# Designing a minibinder against a bacterial PIN family toxin

Our target was a putative toxin component of a bacterial toxin-antitoxin system, from the PIN family.

Target sequence: MKLILDSNIIIAAFATHGICHSIFEYCISNHEIYISEEILGEIEHNLASKIKLPDRIIKEIRTYLLGHCKISIPTEIESSKCRDESDLHILGLARNVMANIIISGDRDLLVLKEFEVTKIVSSREFWEMVKK

Starting binder sequence: MNLALIYIMIIVRLYKYLQKGDKKKLKEIVKEFKEKFSEEDVKELEKEFRKNFSEKDVKFLLKN

Predicted starting complex, target first:
Amino acid sequence: MKLILDSNIIIAAFATHGICHSIFEYCISNHEIYISEEILGEIEHNLASKIKLPDRIIKEIRTYLLGHCKISIPTEIESSKCRDESDLHILGLARNVMANIIISGDRDLLVLKEFEVTKIVSSREFWEMVKK
Amino acid sequence: MNLALIYIMIIVRLYKYLQKGDKKKLKEIVKEFKEKFSEEDVKELEKEFRKNFSEKDVKFLLKN
């Protein structure tokens, strides 16, 4: 499947031994993860500002993600499609790559339930699907 | 197991709990690293610690 994980899911996968880590590890081995410069930038900004990672380590993480994910460019999405304009790039990436699933903890994305051909699910919802 | 992913996760968690000042959790993470990686990898981690942490913190983290 073609998957998009929002930046917070990926950050949690690196920062905890929780469900997000299990999802990320499963997805890099079994599916195609799509990423964008917008998602990478959000990850890098949060790791630098909140966790205070040195720039060298952040660059290693970027290299890792580019090596295990497929990079693509989001299409533009009308602001009326999501309440939070900062989430429009996720929908634009999903449209461009025809993603099957977006995994997100963002309430403004989750309330949509789907966008075009893409289902929008929480990390818990996704993990329940995998366990079956 | 993906070694690059495990290495990234250990480093991210170390910095996270250093920011929180949770020294007990930091020692747990270092113990996990020592269990999963060779002595050569542990020496490399120590070099990274010396670049990024105080000498006091490095001694605390590496103490058995």

Every structure and every effect on binding here came from computation, not from measurement.

## Helix 1 and its neighbours on helix 3

We began with a binder altered by two substitutions, lysine 16 to tyrosine in helix 1 and asparagine 52 to leucine in helix 3. Its predicted grip on the target loosened. Lys16 had made a hydrogen bond to the backbone of the target's Ala15, whereas Tyr16 leaned on target Ile51. Leu52 reached target Ile57, but the binder's Ala4 and Leu5 lost contacts. Perhaps the added hydrophobic contact could not repay those losses. The starting sequence remained our working design.

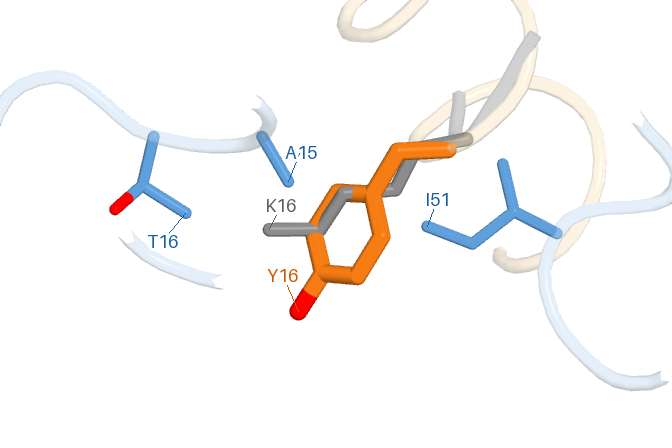
Lysine 16 to tyrosine, with the old side chain in gray, the new one in orange, and target residues Ala15, Thr16 and Ile51 in blue. The close-ups each come from a single predicted structure, whose polar contacts are dashed; some don't hold up in repeat predictions, and the text doesn't count them.

In the next candidate, valine 12 to isoleucine with tyrosine 15 to methionine greatly hindered predicted binding. Val12 had rested against the target's Phe14 and Ala15, and Tyr15 against its Leu53 and Pro54. Afterwards the binder could not be placed reliably, so there were no new contacts to tell us which substitution mattered.

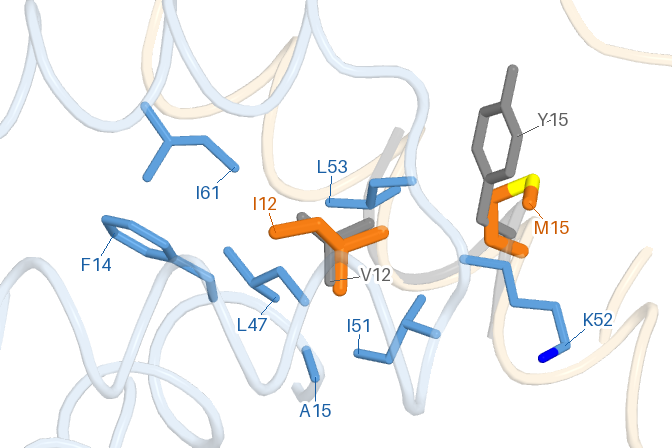
Valine 12 to isoleucine and tyrosine 15 to methionine, near target Phe14, Ala15, Ile51 and Leu53.

Here was the takeaway for leucine 5 to asparagine with arginine 13 to leucine: computed binding deteriorated sharply. Leu5 had nestled among the target's Phe14, His21, Phe24, Glu25 and Tyr64, while Arg13 lay against target Ala15 and His17. Again, no dependable arrangement emerged. A polar amide plausibly suited those aromatic surroundings poorly, though we could not separate the two substitutions.

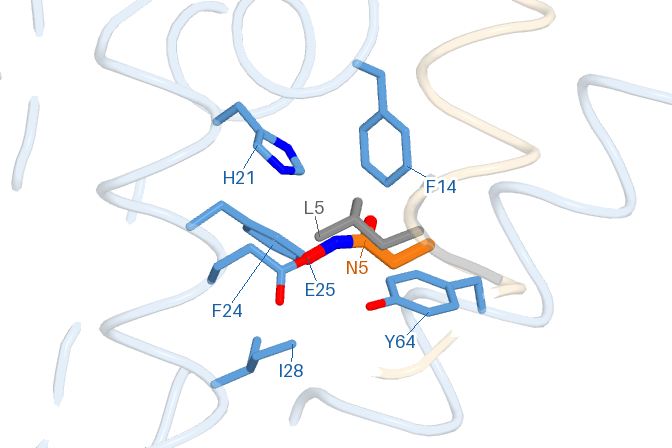
Leucine 5 to asparagine, among target Phe14, His21, Phe24 and Tyr64.

What glutamine 19 to methionine and lysine 51 to tyrosine did, basically, was reduce predicted binding. Gln19 had touched the target's Ile51 and Lys52, and methionine kept only Lys52. On helix 3, tyrosine removed a positive charge beside target Arg56, which sounded useful, but it only grazed that arginine. The thinner contact may have outweighed any relief from repulsion.

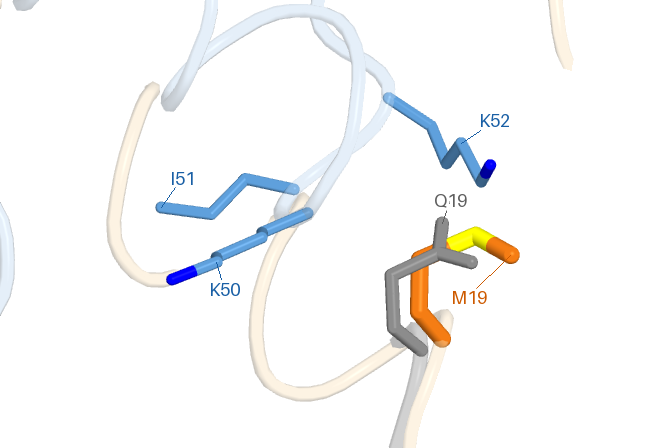
Glutamine 19 to methionine, beside target Lys50, Ile51 and Lys52.

## Around the target's Phe14, Ala15 and His17

Next came isoleucine 8 to leucine with methionine 9 to arginine, both in helix 1. The predicted verdict was an improved binder. Leu8 kept the target's Phe14, Ile61 and Tyr64 and added Glu60. Like methionine, Arg9 lay against target Phe14 and His21, but it also formed hydrogen bonds to His21 and to the backbone of Ala13 and Thr16. Arginine's hydrocarbon stem and polar tip may have suited this mixed surface, although the credit belonged to the pair. This became the working design.

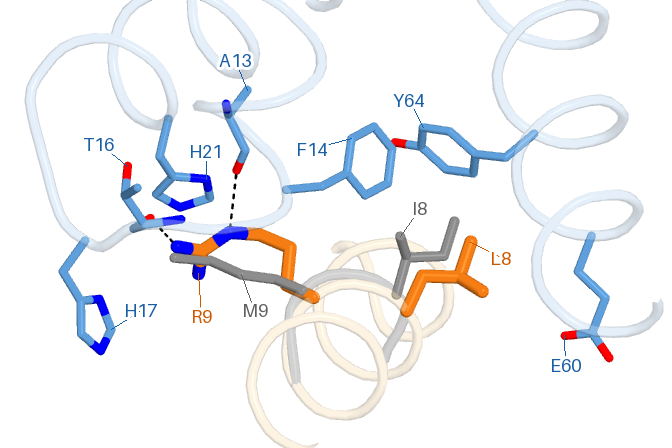
Methionine 9 to arginine and isoleucine 8 to leucine, with target Ala13, Phe14, Thr16, His21, Glu60 and Tyr64.

That binder was then altered by asparagine 2 to methionine and valine 12 to methionine, and its modelled grip slackened. In the opening loop, position 2 lost its hydrogen bond to target Tyr64, though it still touched that residue. Met12 kept target Ala15 but traded Phe14 and Leu53 for Ile51. The whole binder shifted, possibly to accommodate the longer side chain.

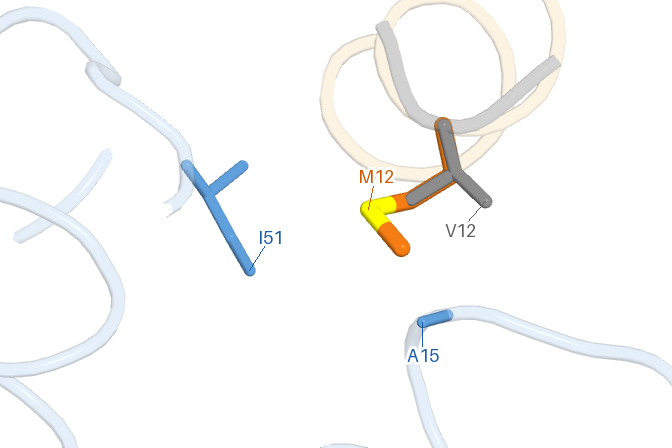
Valine 12 to methionine, near target Ala15 and Ile51, with the old binder laid onto the new pose.

For this binder, arginine 13 to asparagine with glutamine 19 to glutamate was roughly neutral for predicted binding. Arg13 had touched the target's Ala15 and hydrogen-bonded to its His17, while Asn13 merely brushed Ala15. Glu19 lost hold of target Lys52, and the binder sat differently. The contacts did not explain the even result, and neither substitution was kept.

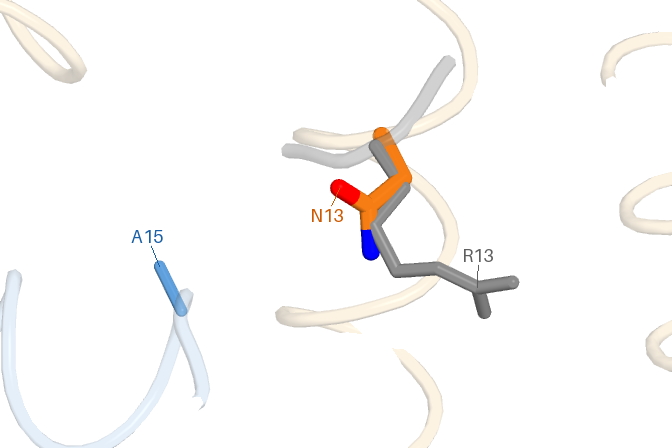
Arginine 13 to asparagine, beside target Ala15, with the old binder superimposed on the new pose.

The takeaway for arginine 13 to serine with asparagine 52 to glutamate was that expected binding held about steady. Serine gave up the hydrogen bond to target His17 and made one to the Ala15 backbone, while Glu52 settled against target Pro54. The binder's Arg9 exchanged its backbone hydrogen bonds for close contact with target Thr16 and His17. Gains and losses may have cancelled, and the working design stayed as it was.

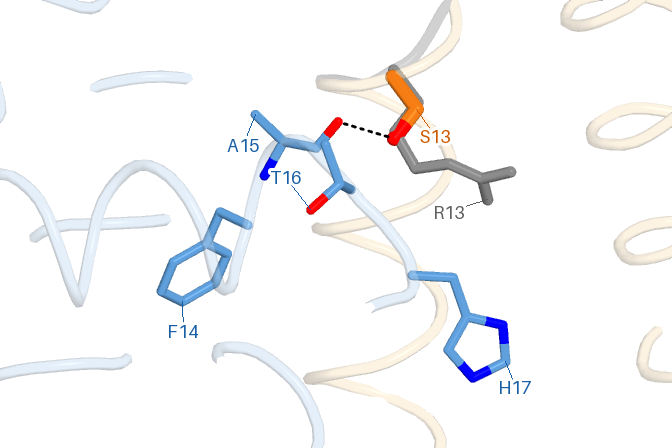
Arginine 13 to serine, with target Phe14, Ala15, Thr16 and His17.

What arginine 13 to glutamine and glutamine 19 to asparagine did was boost predicted binding. Gln13 left the target's His17 to lie along Ala15 and Thr16. Asn19 swapped contact with target Lys52 for a hydrogen bond to the Ile51 backbone, which the shorter amide perhaps met at a better angle. Elsewhere, the backbone of binder Asn2 gained a hydrogen bond to target Glu25. Arg9 again lost its bonds to the target backbone, suggesting they were dispensable. Both substitutions entered the working design.

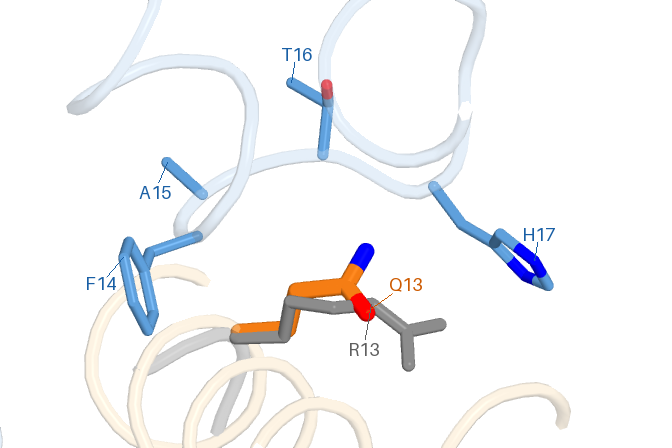
Arginine 13 to glutamine, with target Phe14, Ala15, Thr16 and His17.

## The edges: helix 3 and the opening loop

Then we had glutamine 13 to asparagine with glutamate 48 to glutamine. The computed verdict was an impaired binder. Asn13 held no steady contact. On helix 3, Glu48 had formed a salt bridge with the target's Arg56, whereas neutral Gln48 hydrogen-bonded to the backbone of target Lys52, with the binder differently placed. Losing the charge pair may have removed an anchor.

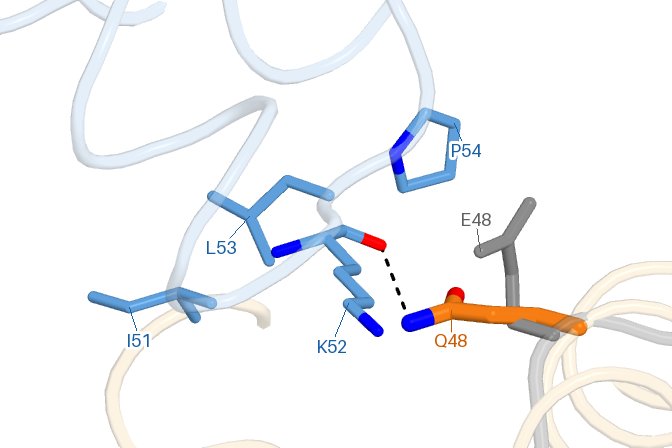
Glutamate 48 to glutamine, near target Ile51, Lys52, Leu53 and Pro54, with the old binder laid onto the new pose.

The binder was next altered by asparagine 2 to aspartate and leucine 26 to glutamine. Its predicted grip tightened. Asp2 preserved the hydrogen bonds to the target's Glu25 and Tyr64 and now also pressed against that tyrosine. Position 26, in helix 2, had no lasting target contact before or after. A closer fit at the loop was one possible reason, but an indirect effect of Gln26 could not be excluded. Both were carried forward.

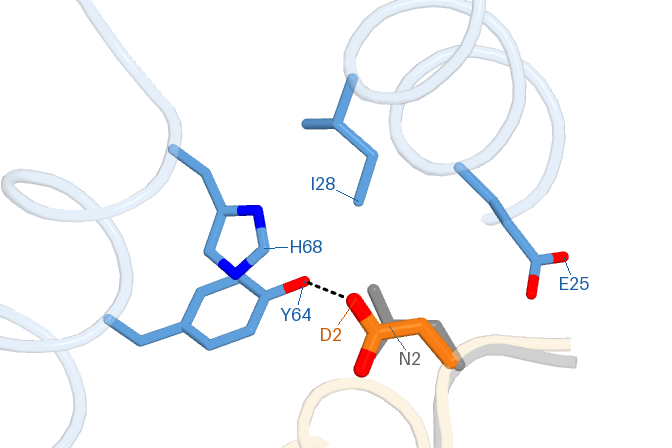
Asparagine 2 to aspartate, with target Glu25, Ile28, Tyr64 and His68.

## Between the target's Phe14 and Leu53

For the new working design, valine 12 to threonine with glutamine 13 to asparagine severely hindered modelled binding. By now Val12 touched the target's Phe14, Ala15, Ile51 and Leu53. Threonine kept only Ala15, Asn13 fell out of contact, and the binder took up a different position. Threonine offered nearly valine's shape, but with a hydroxyl in place of a methyl, probably a poor match for such a greasy patch.

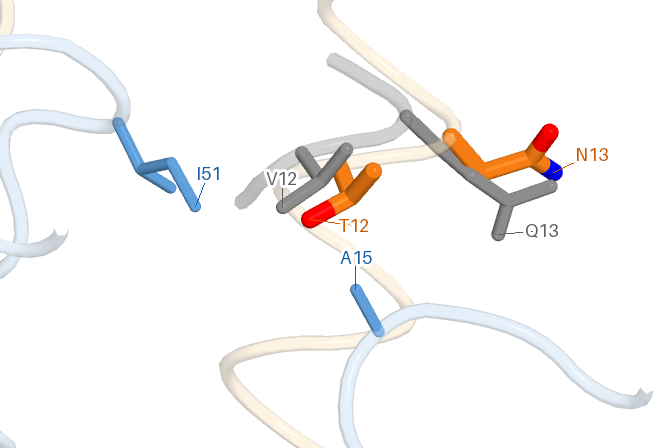
Valine 12 to threonine and glutamine 13 to asparagine, near target Ala15 and Ile51, with the old binder overlaid on the new pose.

And the takeaway for valine 12 to threonine with asparagine 19 to glutamate? Predicted binding deteriorated greatly. In a rearranged complex, Thr12 again reached only target Ala15, and Glu19 lost the hydrogen bond to target Ile51. Seeing this with a different partner strengthened the suspicion against threonine, without isolating its effect.

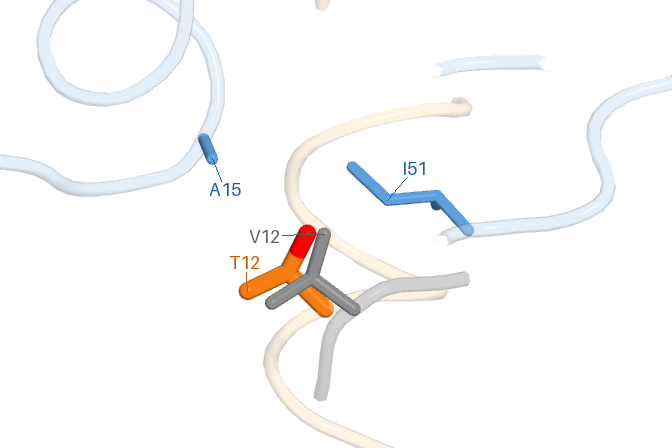
Valine 12 to threonine, near target Ala15 and Ile51, with the old binder laid onto the new pose.

What valine 12 to methionine and lysine 51 to glutamine did was cut computed binding steeply. Met12 kept all of valine's neighbours and added target Leu47, and Gln51 replaced a like-charge encounter with a hydrogen bond to target Arg56. But look along helix 1: Arg9 lost its hydrogen bond to target His21, Gln13 its contact with target Thr16, and Lys16 its bond to target Ala15. Extra bulk at position 12 may have eased those side chains away from their partners.

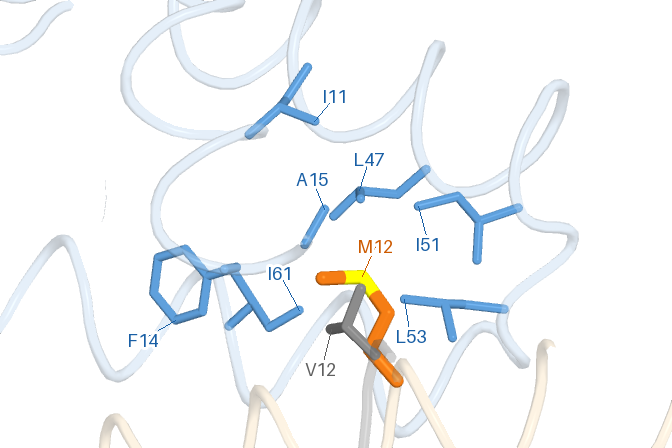
Valine 12 to methionine, among target Phe14, Ala15, Leu47, Ile51 and Leu53.

## Along the target's surface from Ile51 to Tyr64

Another candidate combined leucine 8 to phenylalanine with glutamate 48 to glutamine. The verdict, as predicted, was an impaired binder. Phe8 kept leucine's neighbours and added target Glu60, while the binder's Asp2 lost its snug contact with target Tyr64. Gln48 only skimmed target Arg56 and no longer met Ile57. The missing salt bridge was a plausible cause, though the larger ring may have contributed.

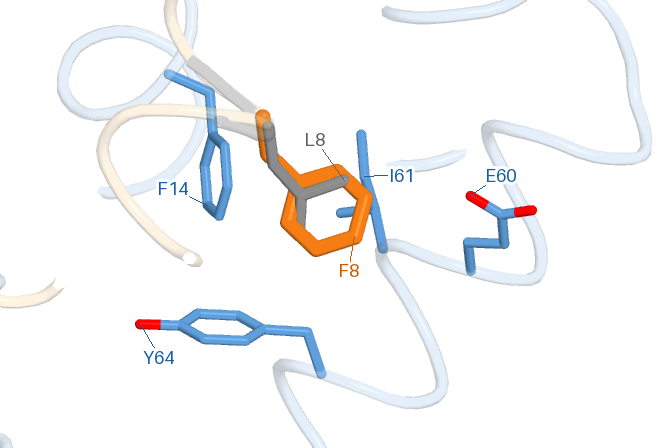
Leucine 8 to phenylalanine, among target Phe14, Glu60, Ile61 and Tyr64.

When the binder was altered by asparagine 19 to glutamate and glutamate 48 to leucine, its expected grip loosened. Glu19 rested against the target's Lys52 without forming a salt bridge, and the hydrogen bond to target Ile51 disappeared. Leu48 retained target Ile57 but could not pair with Arg56. Simple contact apparently did not replace those polar links.

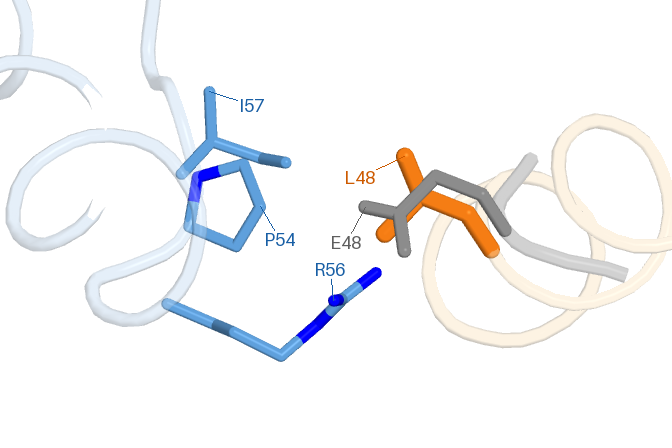
Glutamate 48 to leucine, beside target Pro54, Arg56 and Ile57.

For this binder, valine 12 to threonine with glutamate 48 to leucine strongly hindered predicted binding. The binder docked differently, with Thr12 touching only target Ala15 and Leu48 leaving target Arg56 and Ile57 for Lys52. The pair probably weakened a hydrophobic anchor and a charged one at once.

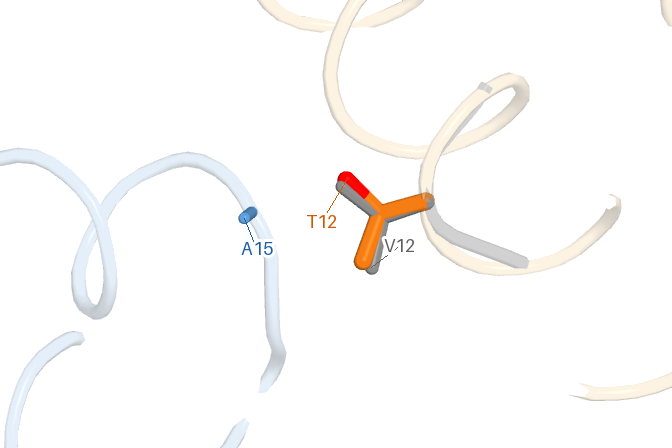
Valine 12 to threonine, beside target Ala15, with the old binder superimposed on the new pose.

What aspartate 2 to glutamate and tyrosine 15 to phenylalanine did, basically, was reduce predicted binding by a wide margin. Glu2 lost the target's Glu25 and Tyr64, and Phe15 moved from target Leu53 and Pro54 to Ile51 as the binder repositioned. The contacts did not reveal whether the added methylene or the missing hydroxyl was responsible.

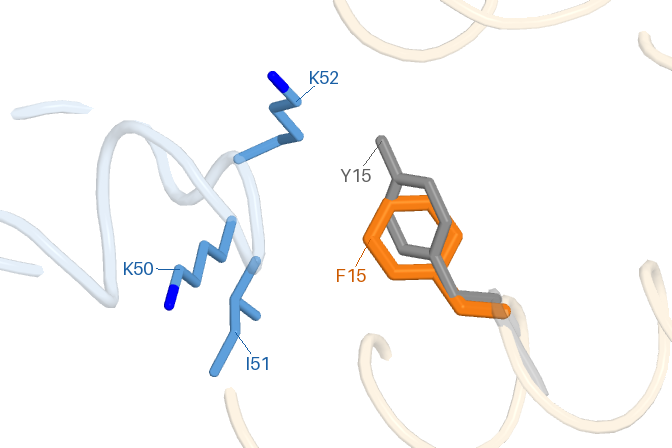
Tyrosine 15 to phenylalanine, near target Lys50, Ile51 and Lys52, with the old binder laid onto the new pose.

## The interface as a whole

So the best design was the one completed by asparagine 2 to aspartate and leucine 26 to glutamine, which also carried Leu8, Arg9, Gln13 and Asn19. It was predicted to bind far better than the start, through a confidently modelled interface.

Final binder sequence: MDLALIYLRIIVQLYKYLNKGDKKKQKEIVKEFKEKFSEEDVKELEKEFRKNFSEKDVKFLLKN

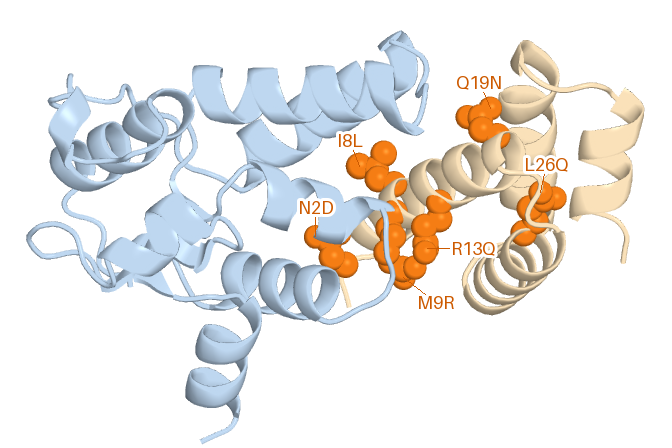
The whole final complex, with the target in pale blue, the binder in pale orange, and side chains that differ from the start as orange spheres.

What, then, did this target want? Substitutions always came in pairs, so each preference was an inference. The predictions favored a hydrophobic face on helix 1: Leu5 and Leu8 against the target's Phe14 and Tyr64, Ala4 and Ile11 alongside, a compact valine at 12, and tyrosine at 15 over target Leu53 and Pro54.

Around that face they favored well-placed polar groups. The binder's Asp2 met target Glu25 and Tyr64, Arg9 met target His21, and Lys16 and Asn19 bonded to the target's backbone. Position 13 was more tolerant, with glutamine retained. On helix 3, they favored an acidic side chain at 48 opposite target Arg56.

The predictions went against candidates that made position 12 larger or polar, put a polar residue at 5, replaced Tyr15, lengthened the side chain at 2, or removed the charge at 48. Above all, they favored keeping this set of interactions intact over adding contact at any one position.